User: The target is an intracellular proteinase inhibitor from Ferrimonas.

Target sequence: MKHLWILTLAMALSGCGSEVATEAASVTPPKAPLQAAETPTLVQETAMSVLTMALEVPNTQWSRDQALPVTLTISNDTEGDTEVTILSGMTADLVMTGAEGVVWQFSHEMMFTQALREWYIGAGTVKTLSFTISSERLSALAPGKYTLQAVLNTREHPETAPLVIQLK

Starting minibinder: DDEIYVFEAIIFEGKEEKEYYMVFDDEEAMLEAYEKFRKEHPDAPEYNGDEEFSEEAIEYFRENGNSYFVRTRRIRR

This is the structural model for those sequences.
């Protein structure tokens, strides 16, 4: 346990080079500053859930010869506990869409049980789902713009805001 | 004609819950991810079942802390 802390401190000290941090800050935020991705009006897809969902990738400019990690974060930002029904063994689906439609979907890669399950979500609970899209799948796609969107596998099927990436 | 290998895990750490759905083109890459996971979560029980994240399994993991398992899937056309 303490060794993980040491590794983190080492990266913080290396940040004195300030190249990665400043570069990320200067490049990343052309659209994030609107807080538009985190719009205060979550009303439409929060009816069944008080859950906040966000999708992230390490870089929106990505080489197709490398597997793409995708992270979905689902949090109960309220003061109360809640419970939702997940419709299968799949907590959430991930969909990639290109110019002519869906080009990749997580649920098409795997089979899940069809049994319903209950997900108890305490106040302040954060669930993180880590996906990868293999380089073999990405290499089959043409270079260009693609959109990632996650869908929580509940009756209401709430969706994340679309995340645009550029595959090279 | 396509085969993928999937590493799946669920971890409960207080108010943080983590699910991993890592897809690989070959088995060795998947097993390396599994071994790295084991080193990062040495207290996670070894789980060698084919069980999905059923309600009973989810509740068991929630009550007993960290859990993980490895599963392979084949995609066929």
């Amino acid at each position: 346990m303490k060794h993980l802390w040491i590794l983190t401190l080492a990266m913080a000290l290396s940040g004195c080079g300030s190249e990665v941090a400043t570069e990320a800050a200067s490049v990343t935020p052309p659209k994030a500053p609107l807080q538009a991705a985190e719009t205060p009006t979550l009303v439409q897809e929060t009816a069944m859930s008080v859950l906040t969902m966000a999708l992230e990738v390490p870089n929106t400019q990505w080489s197709r010869d490398q597997a793409l990690p995708v992270t979905l974060t689902i949090s109960n930002d309220t003061e109360g506990d809640t419970e939702v029904t997940i419709l299968s063994g799949m907590t959430a689906d991930l969909v990639m869409t290109g110019a002519e439609g869906v080009v990749w979907q997580f649920s098409h890669e795997m089979m899940f049980t069809q049994a319903l399950r209950e997900w108890y979500i305490g106040a302040g609970t954060v669930k993180t789902l880590s996906f990868t899209i293999s380089s073999e799948r990405l290499s089959a796609l043409a270079p260009g713009k693609y959109t990632l969107q996650a869908v929580l596998n509940t009756r209401e099927h709430p969706e994340t805001a679309p995340l645009v990436i550029q595959l090279k | 004609d396509d085969e993928i290998y999937v590493f799946e895990a669920i971890i409960f750490e207080g108010k943080e819950e983590k699910e991993y759905y890592m897809v690989f083109d070959d088995e060795e890459a998947m097993l390396e991810a599994y071994e790295k996971f084991r080193k990062e979560h040495p207290d996670a029980p070894e789980y060698n079942g084919d069980e999905e994240f059923s309600e009973e399994a989810i509740e068991y993991f929630r009550e007993n802390g960290n859990s993980y398992f490895v599963r392979t899937r084949r995609i066929r056309r």

Model: All structures and binding effects here are computational predictions, with no experimental measurements behind them.

User: The first variant puts E17K and K18W into the starting binder, our template. Binder E17 pairs its backbone with target V126 and T128, hydrogen-bonds to W119 and forms a salt bridge with K127. Binder K18 grazes T128. Variant and template are predicted to bind about equally: true or false?

Model: False; the variant is predicted to bind worse, and it has no reliable pose. A lysine facing target K127 probably turns attraction into repulsion, though the bulky tryptophan could also be responsible.

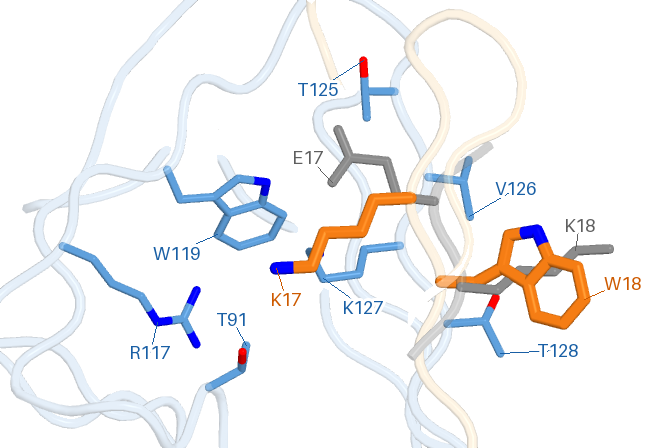
E17K and K18W laid onto the template's pose near target W119, K127 and T128, with old side chains gray, new ones orange and target residues blue. In every panel, a dashed line is a polar contact in that particular model; only those that persist from model to model count as bonds in the text.

User: Binder E8 brushes target M110, while binder D25 hydrogen-bonds to the backbone of target E136, despite their like charges. Is E8K with D25E predicted to be harmful or helpful?

Model: Harmful, apparently. No dependable binding arrangement emerges. The longer glutamate may fit that backbone contact poorly, but its effect can't be separated from the charge reversal at position 8.

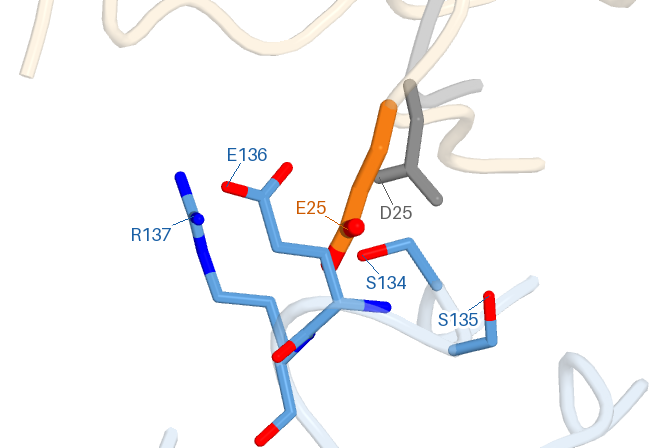
D25E laid onto the template's pose beside target S134, S135 and E136.

User: Next come E17D and M22L. Binder E17 holds that salt bridge to target K127, and binder M22 lightly touches S130 and T132. Is predicted binding gained or reduced?

Model: Neither; it's about unchanged, so the template stays. In a shifted pose, D17 keeps the backbone pairing and salt bridge but loses target W119 and T125, while L22 rests against T132. This suggests that negative charge matters more than reach at position 17.

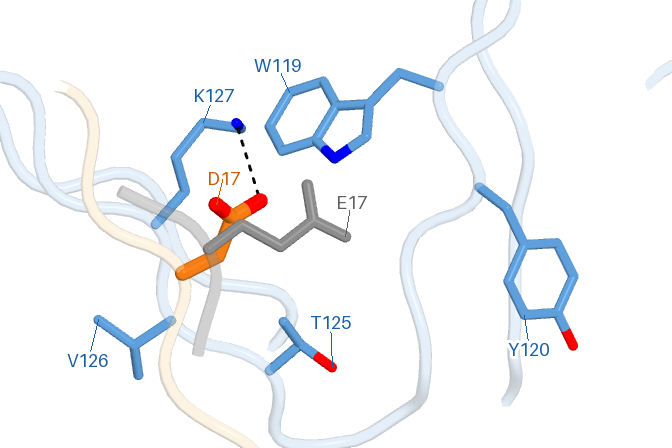
E17D near target W119, T125 and K127.

User: Binder E19 pairs with the backbone of target T128 and S130, hydrogen-bonds to T91 and also forms a salt bridge with K127. Binder E8 skims M110. Can you tell me how predicted binding shifts, if at all, with E8R and E19D?

Model: It shifts downward, and the binder can't be placed with confidence. Aspartate may be too short to reach both target T91 and K127. However, both variants with a positive residue at position 8 fare badly, so either mutation could be the cause.

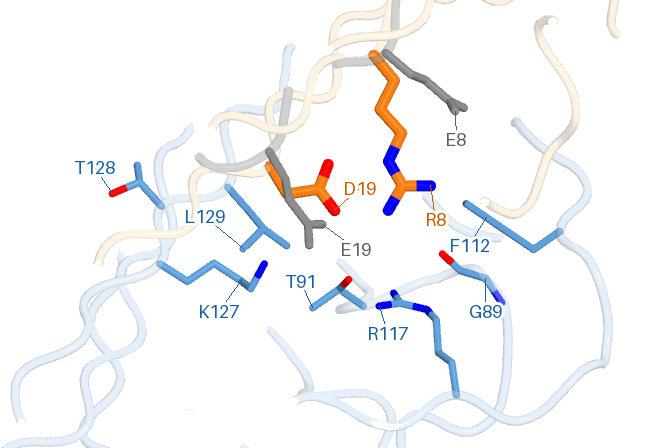
E19D and E8R laid onto the template's pose near target T91, F112 and K127.

User: What is the net predicted effect of E19M with F53W? Binder E19 links target T91 and K127, whereas binder F53 has no lasting target contact.

Model: A net loss in binding, with no trustworthy pose. Methionine has similar reach to glutamate but cannot form the salt bridge, a plausible cause, although F53W isn't tested separately.

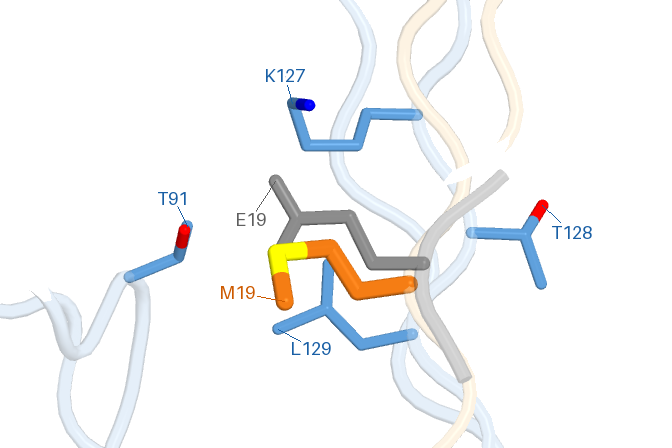
E19M laid onto the template's pose near target T91, K127 and L129.

User: Now E19T comes with Y21W. Besides E19's polar contacts, this involves binder Y21, which lies against target F106 and pairs with the backbone of S130. Is it true that predicted binding stays about equal?

Model: False; the variant is predicted to bind worse, again without a settled pose. Threonine is short and uncharged, and tryptophan may crowd target F106. Every replacement of E19 so far accompanies a loss, suggesting that both its length and charge matter, though each has a companion mutation.

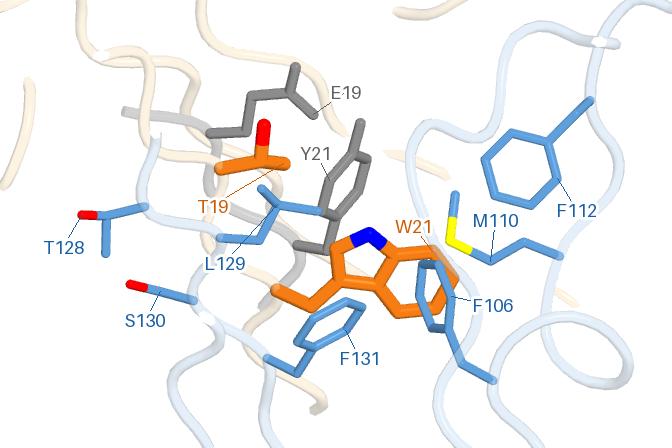
Y21W and E19T laid onto the template's pose near target F106, L129 and S130.

User: Binder F12, in the first strand, makes no consistent target contact. Is F12K harmful or helpful in the predictions?

Model: Helpful, apparently, and it joins the template. K12 doesn't engage the target either. The pose moves: binder D25 gains a hydrogen bond to the backbone of target S135, while binder E52 and E55 leave T113 and R117. The benefit seems indirect, and the contacts don't clearly explain it.

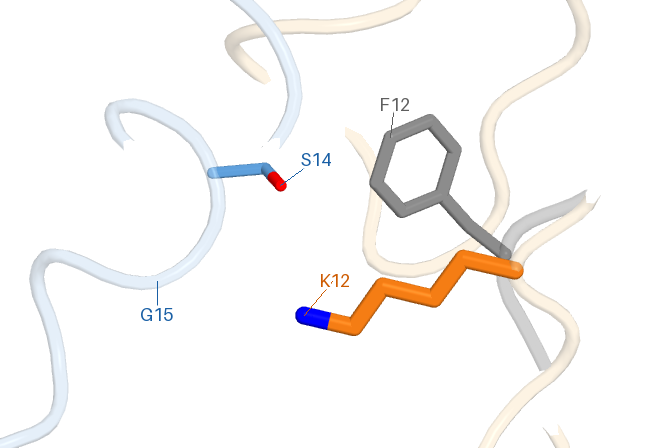
F12K near target S14 and G15, with the old binder laid onto the new pose.

User: Binder R71, in the fourth strand, also lacks a steady target contact. Is predicted binding gained or reduced with R71W?

Model: Reduced, and by a lot, with no credible pose. No lost contact of R71 accounts for this. Perhaps the large ring disturbs the binder's own sheet.

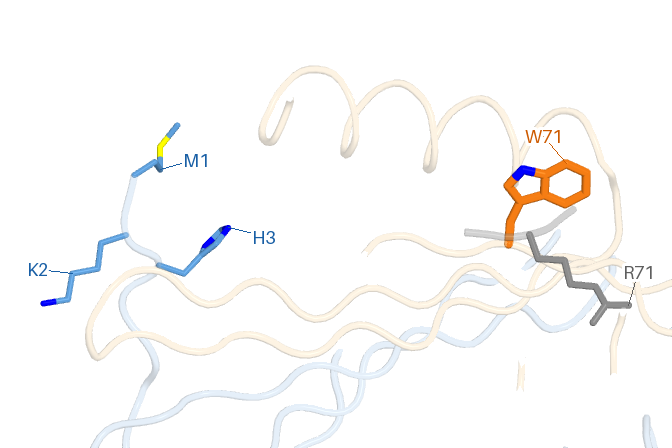
R71W with target M1, K2 and H3.

User: Binder Y68 lies in that same strand, with no regular target partner. How does predicted binding shift, if at all, with Y68W?

Model: It shifts downward. W68 stays clear of the target, but the pose changes, with binder E17 losing target T125 and binder E55 meeting T113. The larger ring may act through the binder's fold, though these contacts settle little.

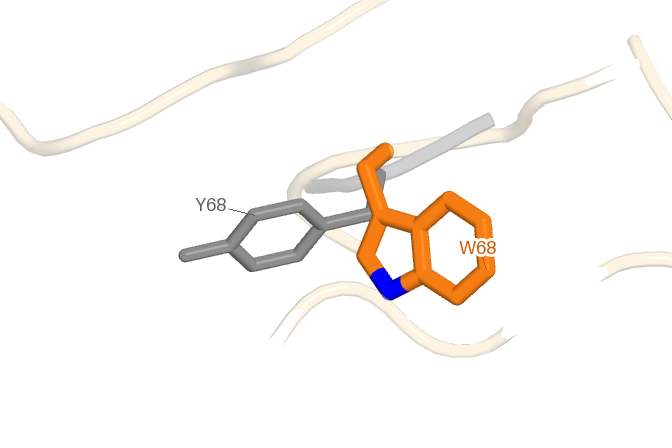
Y68W, with no target residue close enough to be drawn.

User: Binder F24 sits against target T132, and binder R73 just reaches M110. What is the net predicted effect of F24M with R73K?

Model: A large net loss in binding, leaving no reliable pose. Flexible methionine may support the strand beside target T132 less well than a rigid ring, but R73K could contribute too.

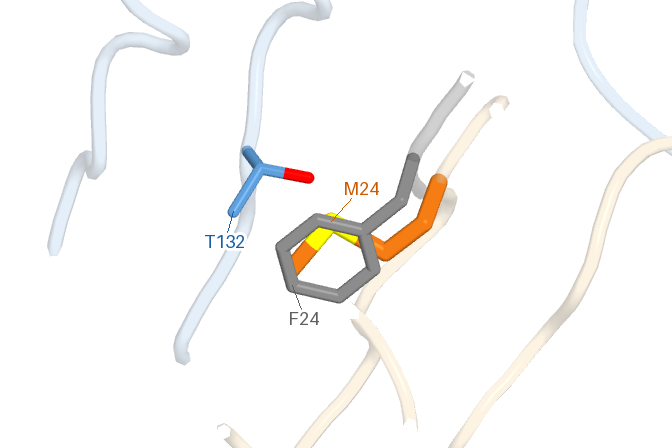
F24M laid onto the template's pose beside target T132.

User: Binder V23 makes a backbone hydrogen bond to target T132, and binder E52 now has no stable contact. The claim is that V23I with E52T leaves predicted binding about equal. True or false?

Model: False; the variant is predicted to bind better and becomes the template. I23 keeps the hydrogen bond and adds packing against target F106 and E109. Binder M22 gains S130, D25 loses its bond to S135, and T52 makes no steady contact. Isoleucine's extra carbon plausibly fills space beside F106 while still suiting a strand, though neither mutation is isolated.

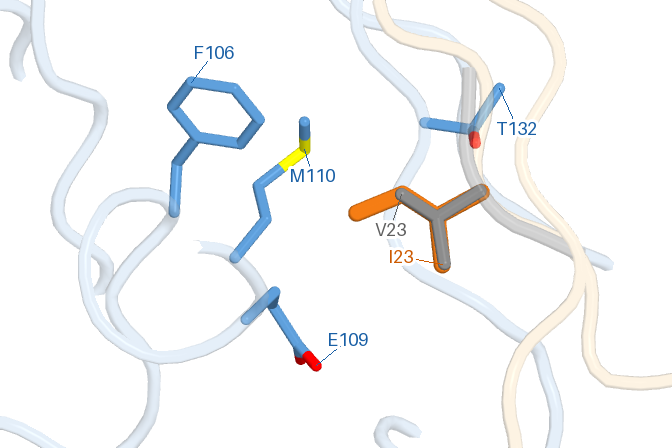
V23I among target F106, E109, M110 and T132.

User: With binder T52 making no lasting target contact, is T52D predicted to be harmful or helpful?

Model: Neither, apparently, so the template keeps threonine. D52 finds no partner either. Binder E55 picks up target A115, while binder Y21 and M22 lose packing with L129 and S130. This loop position seems tolerant.

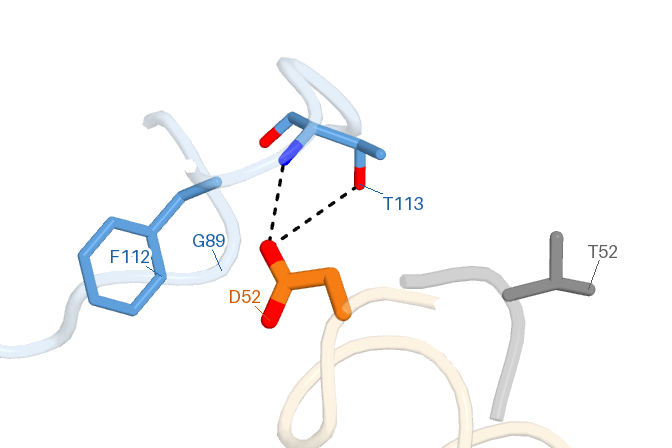
T52D near target G89, F112 and T113, with the old binder laid onto the new pose.

User: Binder I58 has no persistent target contact, and binder R62 sits near the like-charged target R117. Is predicted binding gained or reduced with I58Y and R62E?

Model: Gained, and both are carried forward. Neither new residue steadily touches the target, and in the shifted pose binder Y21 loses a backbone hydrogen bond with target T132. Relieving repulsion from R117 is a reasonable explanation, but I58Y may share the credit.

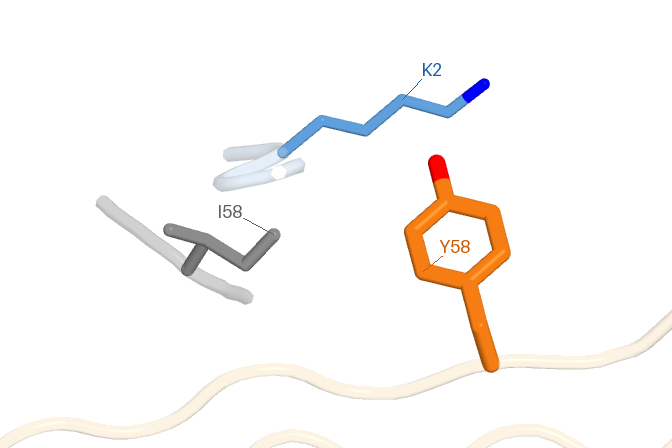
I58Y near target K2, with the old binder laid onto the new pose.

User: Can you say how predicted binding shifts, if at all, with E8Y and R71L? Binder E8 only glances off target M110, and R71 has no steady partner.

Model: It doesn't shift appreciably, and the template stands. Y8 hydrogen-bonds to the backbone of target G89 and leans on F112, while L71 makes no steady contact. As the pose moves, binder Y21 gains backbone bonds to T91 and T132, but binder K15 lets go of G124 through V126. These changes may cancel out. Position 71 apparently doesn't require arginine, which hints that tryptophan's bulk is the problem there.

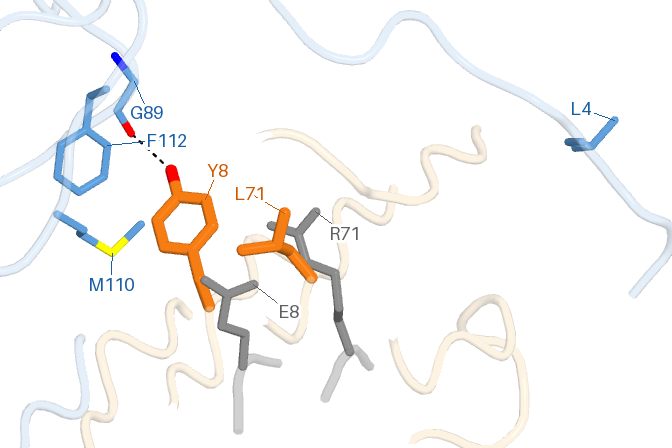
E8Y and R71L with target L4, G89, M110 and F112.

User: Binder Y21 now contacts target F106, L129 and F131 and pairs with S130, while binder T52 still has no regular partner. What is the net predicted effect of Y21N with T52D?

Model: A net gain in binding, and both enter the template. The pose shifts, with N21 keeping target F106 and the S130 pairing but giving up L129 and F131. D52 remains unengaged. T52D alone is neutral on an earlier template, which points tentatively to Y21N. A smaller side chain may let the strands settle together more easily.

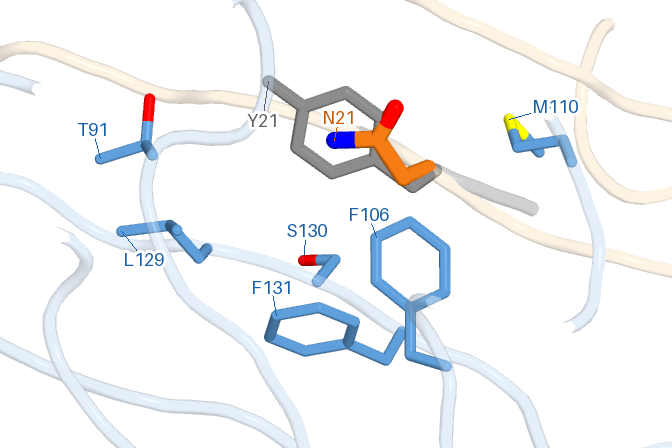
Y21N near target F106, L129, S130 and F131.

User: Binder K15 hydrogen-bonds to the backbone of target A123, lies along G124 and T125, and pairs with V126. Binder K18 grazes T128. With K15H and K18P, predicted binding stays about equal: true or false?

Model: False; the variant is predicted to bind far worse. The pose shifts, neither new residue holds a target contact, and binder E17 loses its salt bridge with target K127. Proline lacks a backbone NH and probably distorts the pairing strand, while histidine may not reach as lysine does.

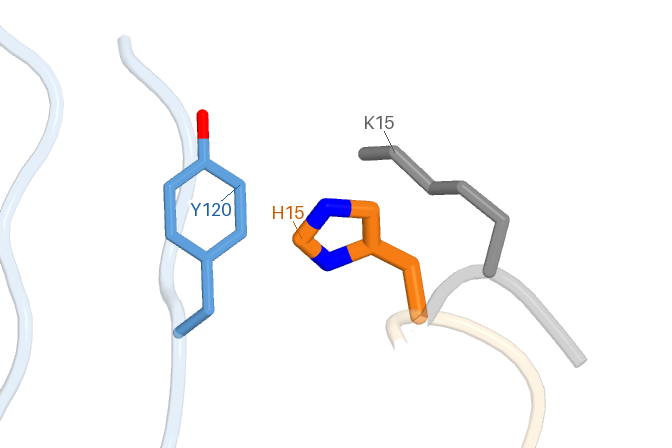
K15H near target Y120, with the old binder laid onto the new pose.

User: Which design comes out best overall?

Model: The one carrying F12K, Y21N, V23I, E52D, I58Y and R62E. It is predicted to bind far better than the starting binder, with a confidently modelled interface.

Its sequence: DDEIYVFEAIIKEGKEEKEYNMIFDDEEAMLEAYEKFRKEHPDAPEYNGDEDFSEEAYEYFEENGNSYFVRTRRIRR

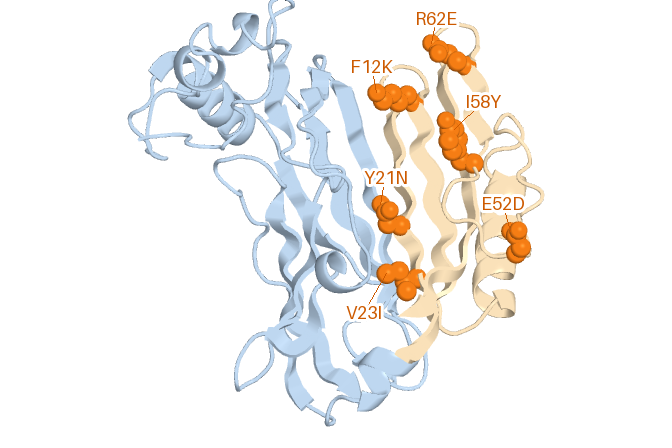
The final complex, with the target pale blue, the binder pale orange and side chains that differ from the start as orange spheres.

User: What does this target want from a binder?

Model: The predictions favor a strand that pairs backbone to backbone with target V126 through T132, using binder positions 15 to 23. They favor an acid at 17 and glutamate at 19, both meeting target K127, with E19 also reaching T91. Beside target F106, the preferred combination is a small asparagine at 21 and a branched, hydrophobic isoleucine at 23, which also touches E109 and M110. At the ends, the best design keeps binder K15 against target A123 through V126, F24 on T132, and D25 hydrogen-bonded to S134 through E136.

The predictions argue against positive charge facing target K127 or R117, proline in the pairing strand, and tryptophan at binder positions 68 and 71. Only those tryptophan warnings come from single mutations, so the others are less certain. As F12K shows, positions without a steady target contact can still matter to predicted binding.